Shaping an antibody against ureidoglycolate hydrolase

A leucine ends the target chain, a greasy side chain right beside the charged terminus. It belongs to ureidoglycolate hydrolase from Mediterraneibacter butyricigenes, shown here as what may be a single domain.

Target: MEVFRKEFICQKFEAHNHTEETLFAMTGGILIPFAKPGKFTEDEIHIFYIPKGAGISCRPGVWHWAPYTLEESVMCMVIFKKNTSREDIYFTELAEPAGFEL

Starting antibody Fv: VH: QVQLQQSGAELVKPGASVKLSCKASGYTRTSYRMNWVRQRPEQGLEWIGWIRFKKGKTQYNEKFKGKATLTTDTSSSTAYMQLSRLTSEDSAVYFCARTSLLNILPYWGQGTLVTVSA VL: DIVMTQSPATLSVTPGDRVSLSCRASQSIIAVLHWYQQKSHESPRLLIKYAEFPNSGIPSRFSGSGSGSDFTLSINSVEPEDVGVYYCQNYHGGKYTFGAGTKLELK

The predicted pose of the binder on its target:
């Protein structure tokens, strides 16, 4: 998956109830927003930085969104069970976007 | 452009309280955190806490619980820090620092000098 | 809580020198590590974010590296205007932690 630099704003999150999702930062570092299962506000969002050559595993039920980058673009490997995006995907949104200014 | 303008220097006596202000101007997101940082003479930076603008949620460094109280006035885009029961150890420059991204402090005020003297 | 230890406390340099400033975390922090510069009588200025990314407008002589618990700020050719104190900063669990700083001075 190729990740392009974009404005640091998140509002929509996804979760998988039966799948662990793993992301690896292949060509550069990535930023990933997470929130614990259940209802949350923007103050419960945790931004993790995953440096080049490292990975992170997202447990089932954990809210997350597509990774961000501080570089022009990076390649990221995403690993999950077959058909997760079609059969085991749930969405939620913040009432208002949470901006991440740099 | 984000700009943070802090209130002027304070000279206070031991045991008193002081209320410092930090006014934000320029373009803002729907919500942001205002952080406060202490720097005592010839010392490093100490994080005091933050307050979420509009929502009022706070997080404090345990060292400053009971010493500092953070509030906001949304209508004036101003954050406040009250320091209570002042001692000479509280003499310092106090900075405000704004962020919407939760782990970086890109915008800083000019600092407010507080001098606690008998 | 995570303790950030900076070394050396003071670094005396000549313009043109290549210098390295160290920041060590008491446990692995996955590069949630930022560097600030504070010149005399000024507010801190964000210099490097996420261990390695210069902030906008930062001169190219500044660079950052490291991961886990060991981080380095490098200045490849020190200039007189670089005099000041350099702080590393971590964020964990909603809380900010600064190192004690490294003072960079001429001569």
């Amino acid at each position: 998956m190729e990740v392009f630099r974009k404005e640091f704003i998140c509002q929509k999150f996804e979760a998988h109830n039966h799948t662990e999702e793993t992301l690896f930062a292949m060509t550069g570092g990535i930023l990933i927003p997470f929130a614990k299962p259940g209802k949350f506000t923007e103050d419960e969002i945790h931004i993790f930085y995953i440096p080049k050559g490292a990975g992170i595993s997202c447990r089932p039920g954990v809210w997350h969104w597509a990774p961000y980058t501080l570089e022009e673009s990076v390649m990221c490997m995403v690993i999950f069970k077959k058909n997760t995006s079609r059969e085991d995907i749930y969405f939620t949104e913040l009432a208002e976007p949470a901006g991440f200014e740099l | 452009q984000v700009q943070l303008q802090q209130s002027g220097a304070e000279l206070v006596k031991p045991g008193a309280s002081v209320k410092l202000s930090c006014k934000a101007s320029g373009y803002t997101r729907t919500s942001y955190r205002m952080n406060w940082v202490r720097q005592r003479p010839e010392q490093g930076l100490e994080w005091i806490g933050w307050i979420r603008f509009k929502k009022g949620k706070t997080q404090y460094n345990e060292k400053f619980k009971g010493k500092a109280t953070l509030t906001t006035d949304t209508s004036s885009s101003t954050a406040y820090m009250q320091l209570s029961r002042l001692t000479s150890e509280d003499s310092a420059v106090y900075f405000c620092a704004r962020t919407s991204l939760l782990n970086i402090l890109p915008y800083w005020g000019q600092g407010t000098l507080v001098t606690v003297s008998a | 809580d995570i303790v950030m230890t900076q070394s050396p406390a003071t670094l005396s340099v000549t313009p043109g020198d290549r210098v390295s400033l160290s920041c060590r975390a008491s446990q692995s922090i996955i590069a949630v590590l930022h560097w600030y510069q504070q010149k005399s009588h000024e507010s801190p200025r964000l210099l490097i974010k996420y261990a390695e990314f210069p902030n906008s407008g930062i001169p190219s002589r500044f660079s950052g590296s490291g991961s886990g618990s060991d981080f380095t700020l490098s200045i490849n050719s020190v200039e007189p205007e670089d005099v000041g104190v350099y702080y590393c900063q971590n964020y964990h669990g909603g809380k900010y932690t600064f190192g004690a700083g490294t003072k960079l001075e001429l001569k």

Every structure and binding verdict here came from computation, not experiment. Numbering is sequential along each chain; binder residues are marked VH or VL, and all others are the target's. A script chose the mutations, and each variant was compared with its parent, the best design so far.

Under the VH Arg29Tyr and VH Thr30His variant, interaction with the target was predicted to be disfavoured. In CDR-H1, the arginine had formed a salt bridge with Glu7, while the threonine grazed Pro97. The variant could not be placed reliably on the target, and neither mutation could be blamed individually.

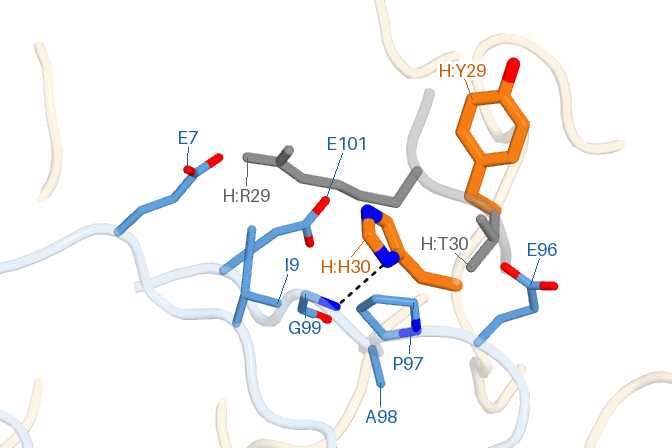
VH Arg29Tyr and VH Thr30His near target Glu7 and Pro97, with old side chains gray, new ones orange and target residues blue. The close-ups each come from a single predicted structure, whose polar contacts are dashed; the text counts only contacts that most of the models share.

Predicted affinity for the VL Phe53Trp variant went down sharply. This CDR-L2 phenylalanine had rested against Tyr49, Leu70 and Glu71. Tryptophan gave no trustworthy binding geometry, perhaps because its double ring was too large for the spot.

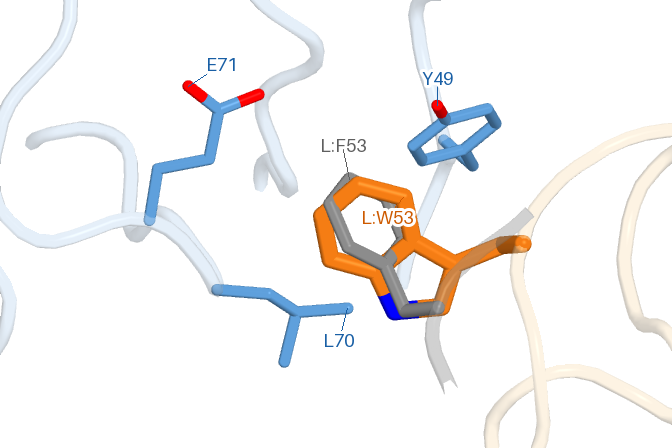
VL Phe53Trp beside target Tyr49, Leu70 and Glu71.

With VL Lys49Trp, the complex was expected to form far less readily. This framework lysine had lain against the target's terminal Leu102. No dependable complex emerged, so a rigid ring may have been a poor substitute for a slender, flexible chain.

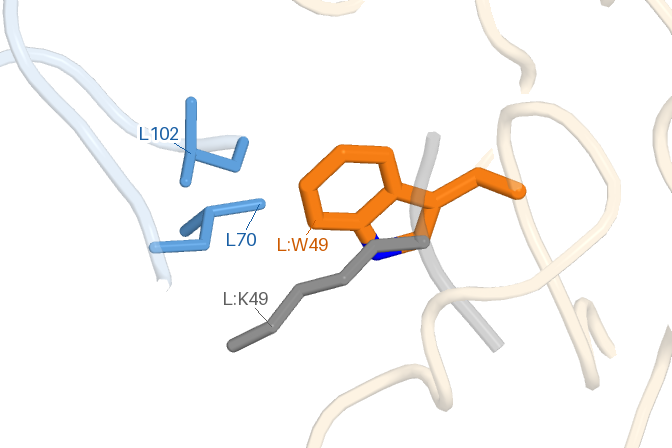
VL Lys49Trp near target Leu70 and Leu102.

Together, VH Ser100Thr and VL Phe53Tyr made the modelled binder stickier toward the target. The tyrosine kept the old ring's packing and added hydrogen bonds to Glu71 and the Gly29 backbone. In CDR-H3, threonine retained serine's contact with Phe100 and its bond to the Glu101 backbone, but not the one to Gly99. VH Arg98 also lost its salt bridge to Glu101. The new hydroxyl was a plausible source of the gain, though neither mutation was tested alone. Both were carried forward.

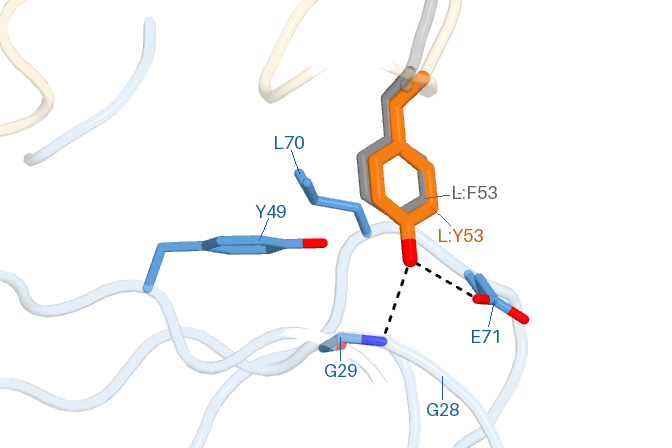
VL Phe53Tyr with target Gly29, Tyr49, Leu70 and Glu71.

When VH Arg52Asn was made, predicted binding was comparable. A salt bridge from CDR-H2 to Asp43 became a hydrogen bond, suggesting that a neutral polar partner could serve here. The parent stayed.

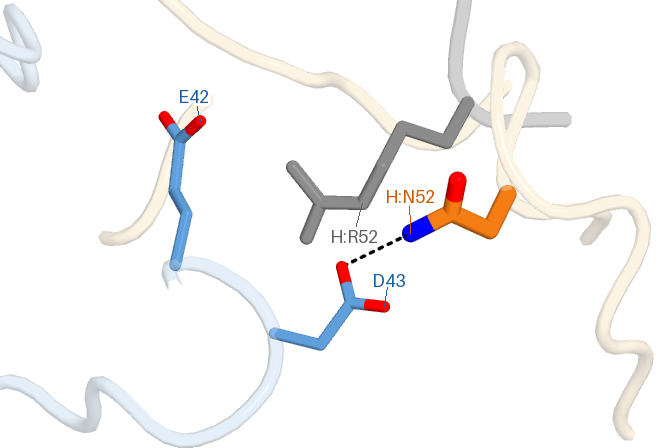
VH Arg52Asn near target Glu42 and Asp43.

The VH Leu102Glu variant was computed to be disfavoured. This CDR-H3 leucine had nestled against Leu31, Ile47 and Phe100. Glutamate traded that for a hydrogen bond to His46, and neighbouring contacts with Gly99, Phe100 and target Leu102 fell away. A charge probably suited this oily patch badly.

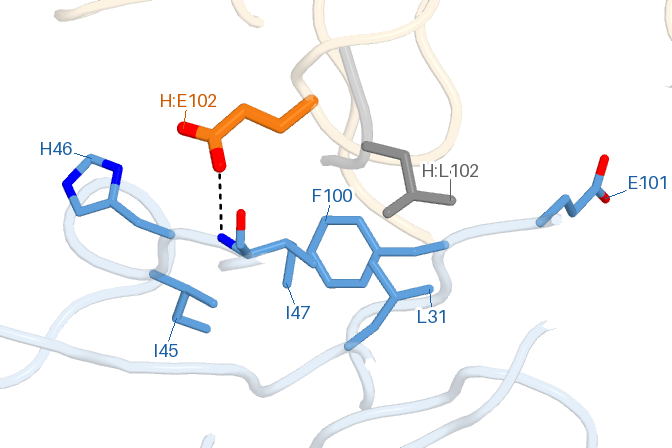
VH Leu102Glu among target Leu31, His46, Ile47 and Phe100.

For VL Ile30Met, predicted affinity went up. Both side chains packed against Pro51 from CDR-L1. Elsewhere, VH Lys55 gained a salt bridge to Asp43, while VH Thr30 lost touch with Ala98 and Gly99, and VH Leu101 lost a backbone bond to Gly99. These shifts offered no clear explanation. The variant became the parent.

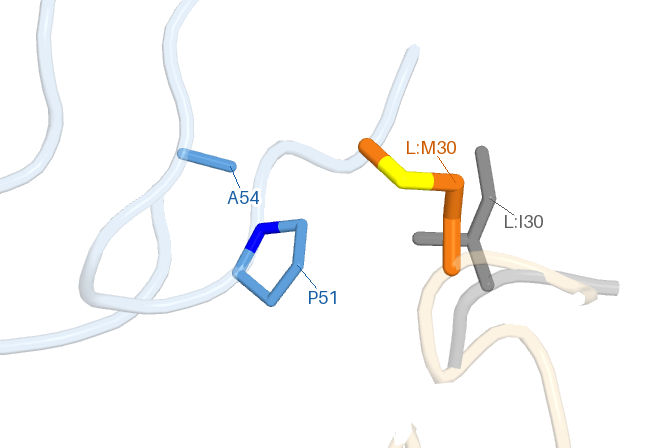
VL Ile30Met near target Pro51 and Ala54.

After VL Tyr53Gln, the complex was predicted to form much less readily. Tyrosine had supplied both ring packing and hydrogen bonds, and glutamine yielded no reliable placement. Polarity without the ring was apparently not enough.

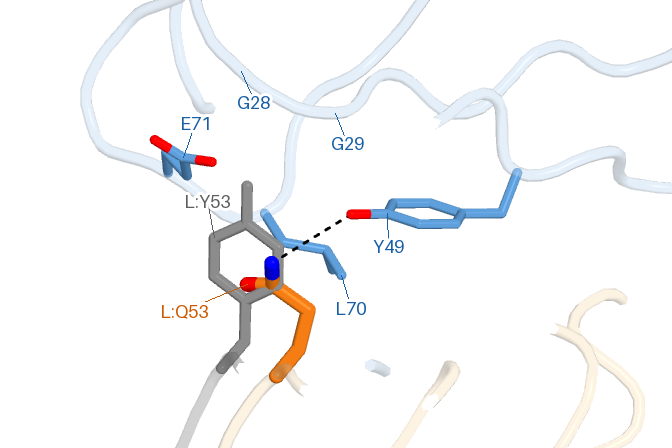
VL Tyr53Gln with target Gly29, Tyr49, Leu70 and Glu71.

VH Pro106Ala rendered the binder stickier in the prediction. Alanine, like proline, touched target Leu102. VH Arg98 gained a hydrogen bond to that leucine's backbone and VH Leu101 packed against Phe100, although VH Arg52 lost some packing on Asp43. Removing proline's constraint may have let CDR-H3 settle better. The mutation was kept.

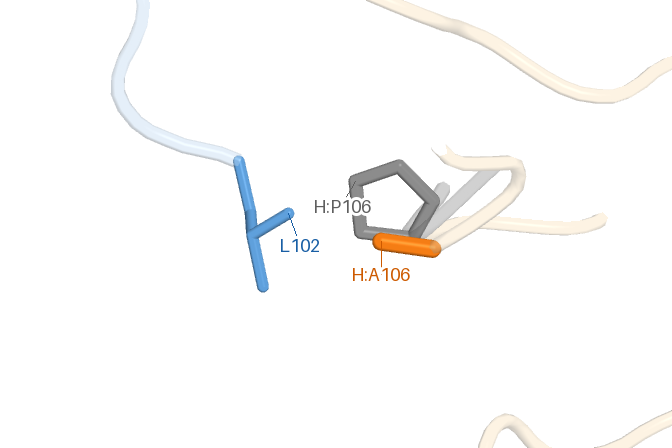
VH Pro106Ala beside target Leu102.

With VH Leu102Phe and VL Tyr53Phe, binding was expected to be far poorer. The VH phenylalanine kept leucine's contacts with Phe8, Leu31, Phe100 and target Leu102, and added Ile47. However, VH Thr100 lost its hold on Phe100, VH Arg98 lost its backbone bond, and VL position 53 gave up its hydrogen bonds. New contacts with Asp43 did not compensate. Either mutation, or both, could have been responsible.

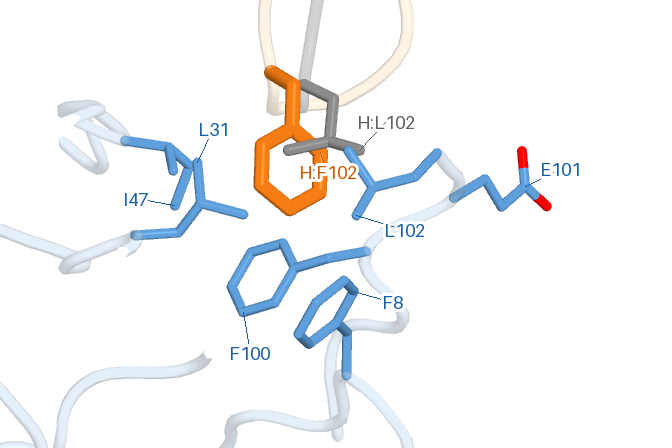
VH Leu102Phe among target Phe8, Leu31, Ile47, Phe100 and Leu102.

Under the VL Glu52Gln variant, the modelled interaction was essentially unaffected. Both residues only brushed Tyr49 from CDR-L2, so the charge seemed to matter little. VH Arg98 lost its backbone bond and VH Arg52 regained packing on Asp43. The parent stayed.

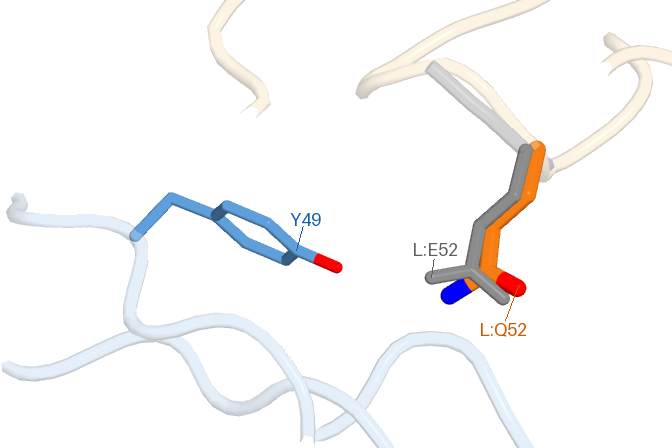
VL Glu52Gln beside target Tyr49.

Computed affinity for VL Tyr50Trp fell steeply. Both CDR-L2 rings lay against Leu31, Tyr49 and Leu70, but VH Leu102 lost contact with Phe8. The larger ring may have nudged CDR-H3 aside, though the contacts hardly explained so large a drop.

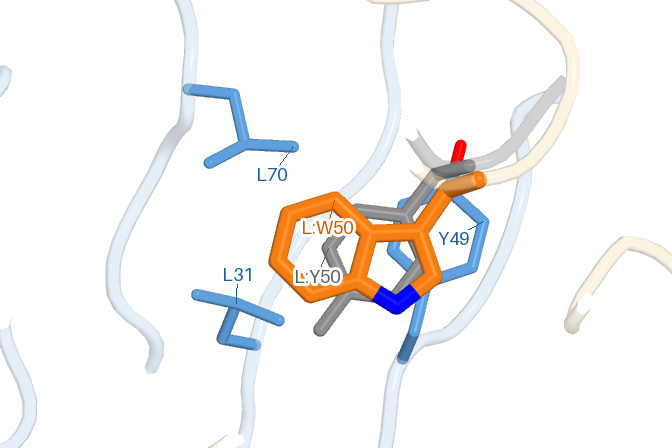
VL Tyr50Trp against target Leu31, Tyr49 and Leu70.

With VH Lys55Gln, the complex was predicted to form about as readily. The CDR-H2 salt bridge to Asp43 dwindled to a glancing touch, suggesting that this ion pair contributed little. The lysine was retained.

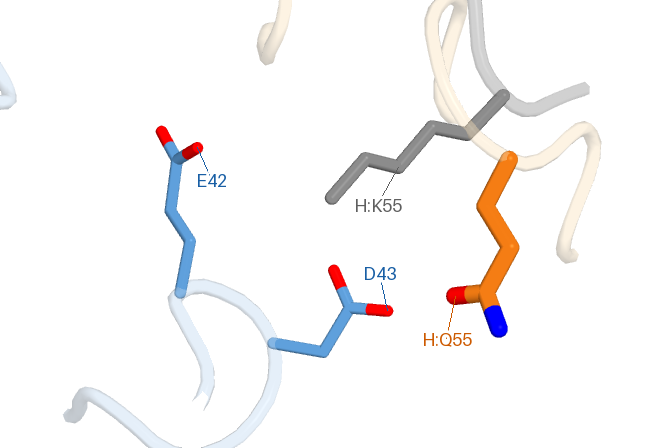
VH Lys55Gln near target Glu42 and Asp43.

VH Leu101Phe left the modelled binder less sticky. Leucine had packed only against Phe100, whereas the ring also reached Glu42, Ile47, Ala98 and Gly99. The wider footprint did not explain the loss, although an awkward fit was possible.

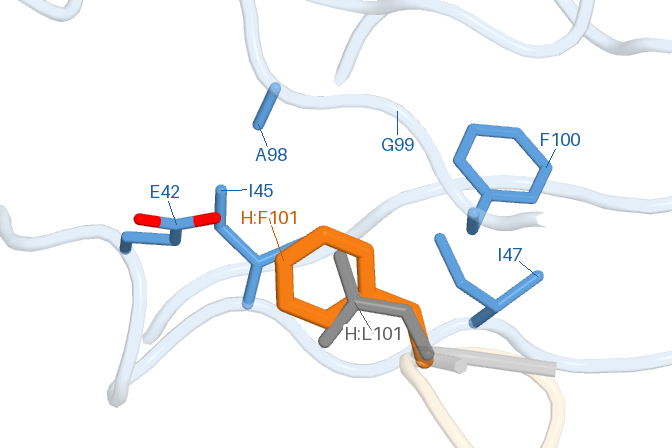
VH Leu101Phe among target Glu42, Ile47, Ala98, Gly99 and Phe100.

When VH Arg98Lys and VH Leu102Phe were made, predicted binding was much poorer. Lysine lost arginine's bond to the target Leu102 backbone and found no stable partner, while phenylalanine again added Ile47. VH Thr100 lost its backbone bonds, VH Ile104 left target Leu102, and VL Glu52 came close to the like-charged Glu71. Both variants carrying this phenylalanine had disturbed VH Thr100, hinting at crowding, but neither isolated it.

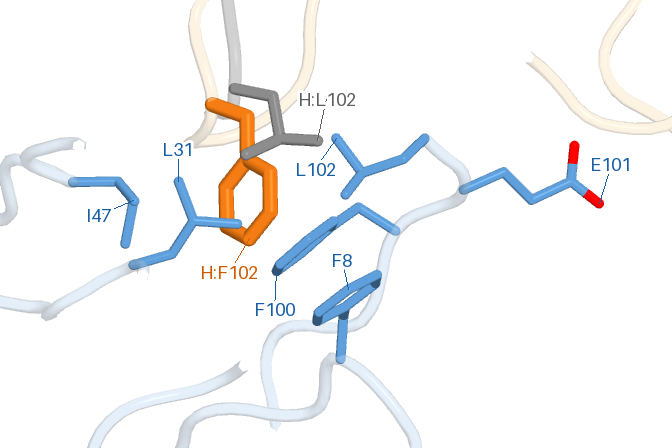
VH Leu102Phe with target Phe8, Leu31, Ile47, Phe100 and Leu102.

The VH Ile104Leu and VL Met30Leu variant was strongly disfavoured in the prediction. The VL leucine still packed against Pro51, but the VH leucine, in CDR-H3, lost isoleucine's contact with target Leu102. VH Arg98 and VL Lys49 let go of that residue too. A loosened hold on the terminus seemed the likely cause, though the mutations were not separated.

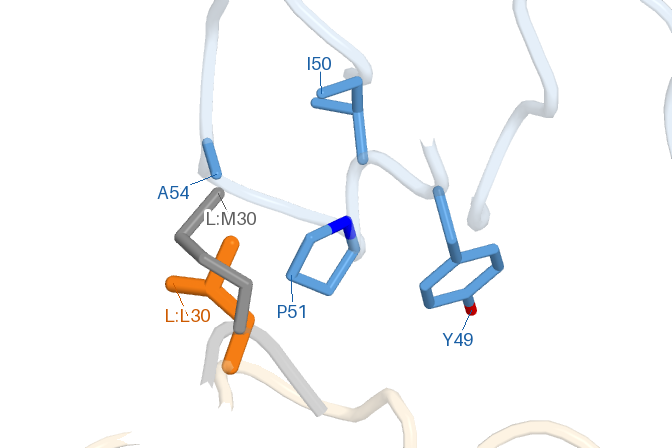
VL Met30Leu near target Tyr49, Pro51 and Ala54.

For VH Arg29Tyr alone, predicted affinity stayed about the same. In this parent, arginine only skimmed Ile9, and tyrosine made no lasting contact. VH Arg98 and VH Thr100 lost bonds to the backbones of target Leu102 and Glu101 without evident cost. This cast suspicion on VH Thr30His in the opening variant, although the arginine had still held a salt bridge then. The parent stayed.

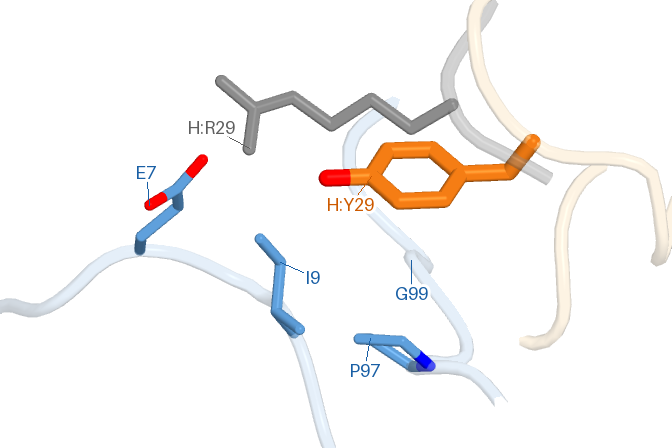
VH Arg29Tyr near target Glu7, Ile9 and Pro97.

The best design carried VH Ser100Thr, VH Pro106Ala, VL Ile30Met and VL Phe53Tyr. Its predicted binding was far better than the starting design's, and its interface was modelled with confidence.

Final design: VH: QVQLQQSGAELVKPGASVKLSCKASGYTRTSYRMNWVRQRPEQGLEWIGWIRFKKGKTQYNEKFKGKATLTTDTSSSTAYMQLSRLTSEDSAVYFCARTTLLNILAYWGQGTLVTVSA VL: DIVMTQSPATLSVTPGDRVSLSCRASQSIMAVLHWYQQKSHESPRLLIKYAEYPNSGIPSRFSGSGSGSDFTLSINSVEPEDVGVYYCQNYHGGKYTFGAGTKLELK

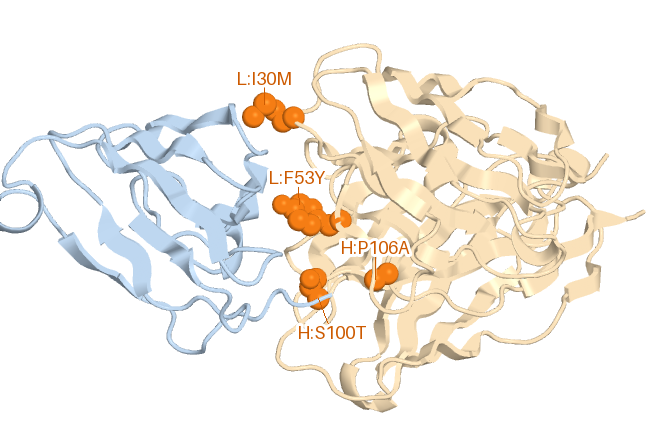
The final complex, with the target pale blue, the binder pale orange and mutated side chains as orange spheres.

The predictions favoured a binder that gripped the target's tail and the hydrophobic surface beside it. Leucines at VH 101 and 102 covered Phe100, with the latter also reaching Phe8 and Leu31, while VH Thr100 hydrogen-bonded to the tail's backbone. Around target Leu102, the preferred set was VH Arg98, Ile104, Ala106 and Tyr107, with VL Lys49. Tyrosines at VL 50 and 53 suited the patch at Tyr49 and Leu70, the second also offering a hydroxyl to Gly29 and Glu71. Methionine was favoured at VL 30, against Pro51.

The salt bridges to Asp43 looked individually dispensable, as did the charge at VL 52. The changes to avoid, on these predictions, were tryptophan at VL 49, 50 or 53, loss of the ring at VL 53, a negative charge at VH 102, and phenylalanine at VH 101 and probably at VH 102.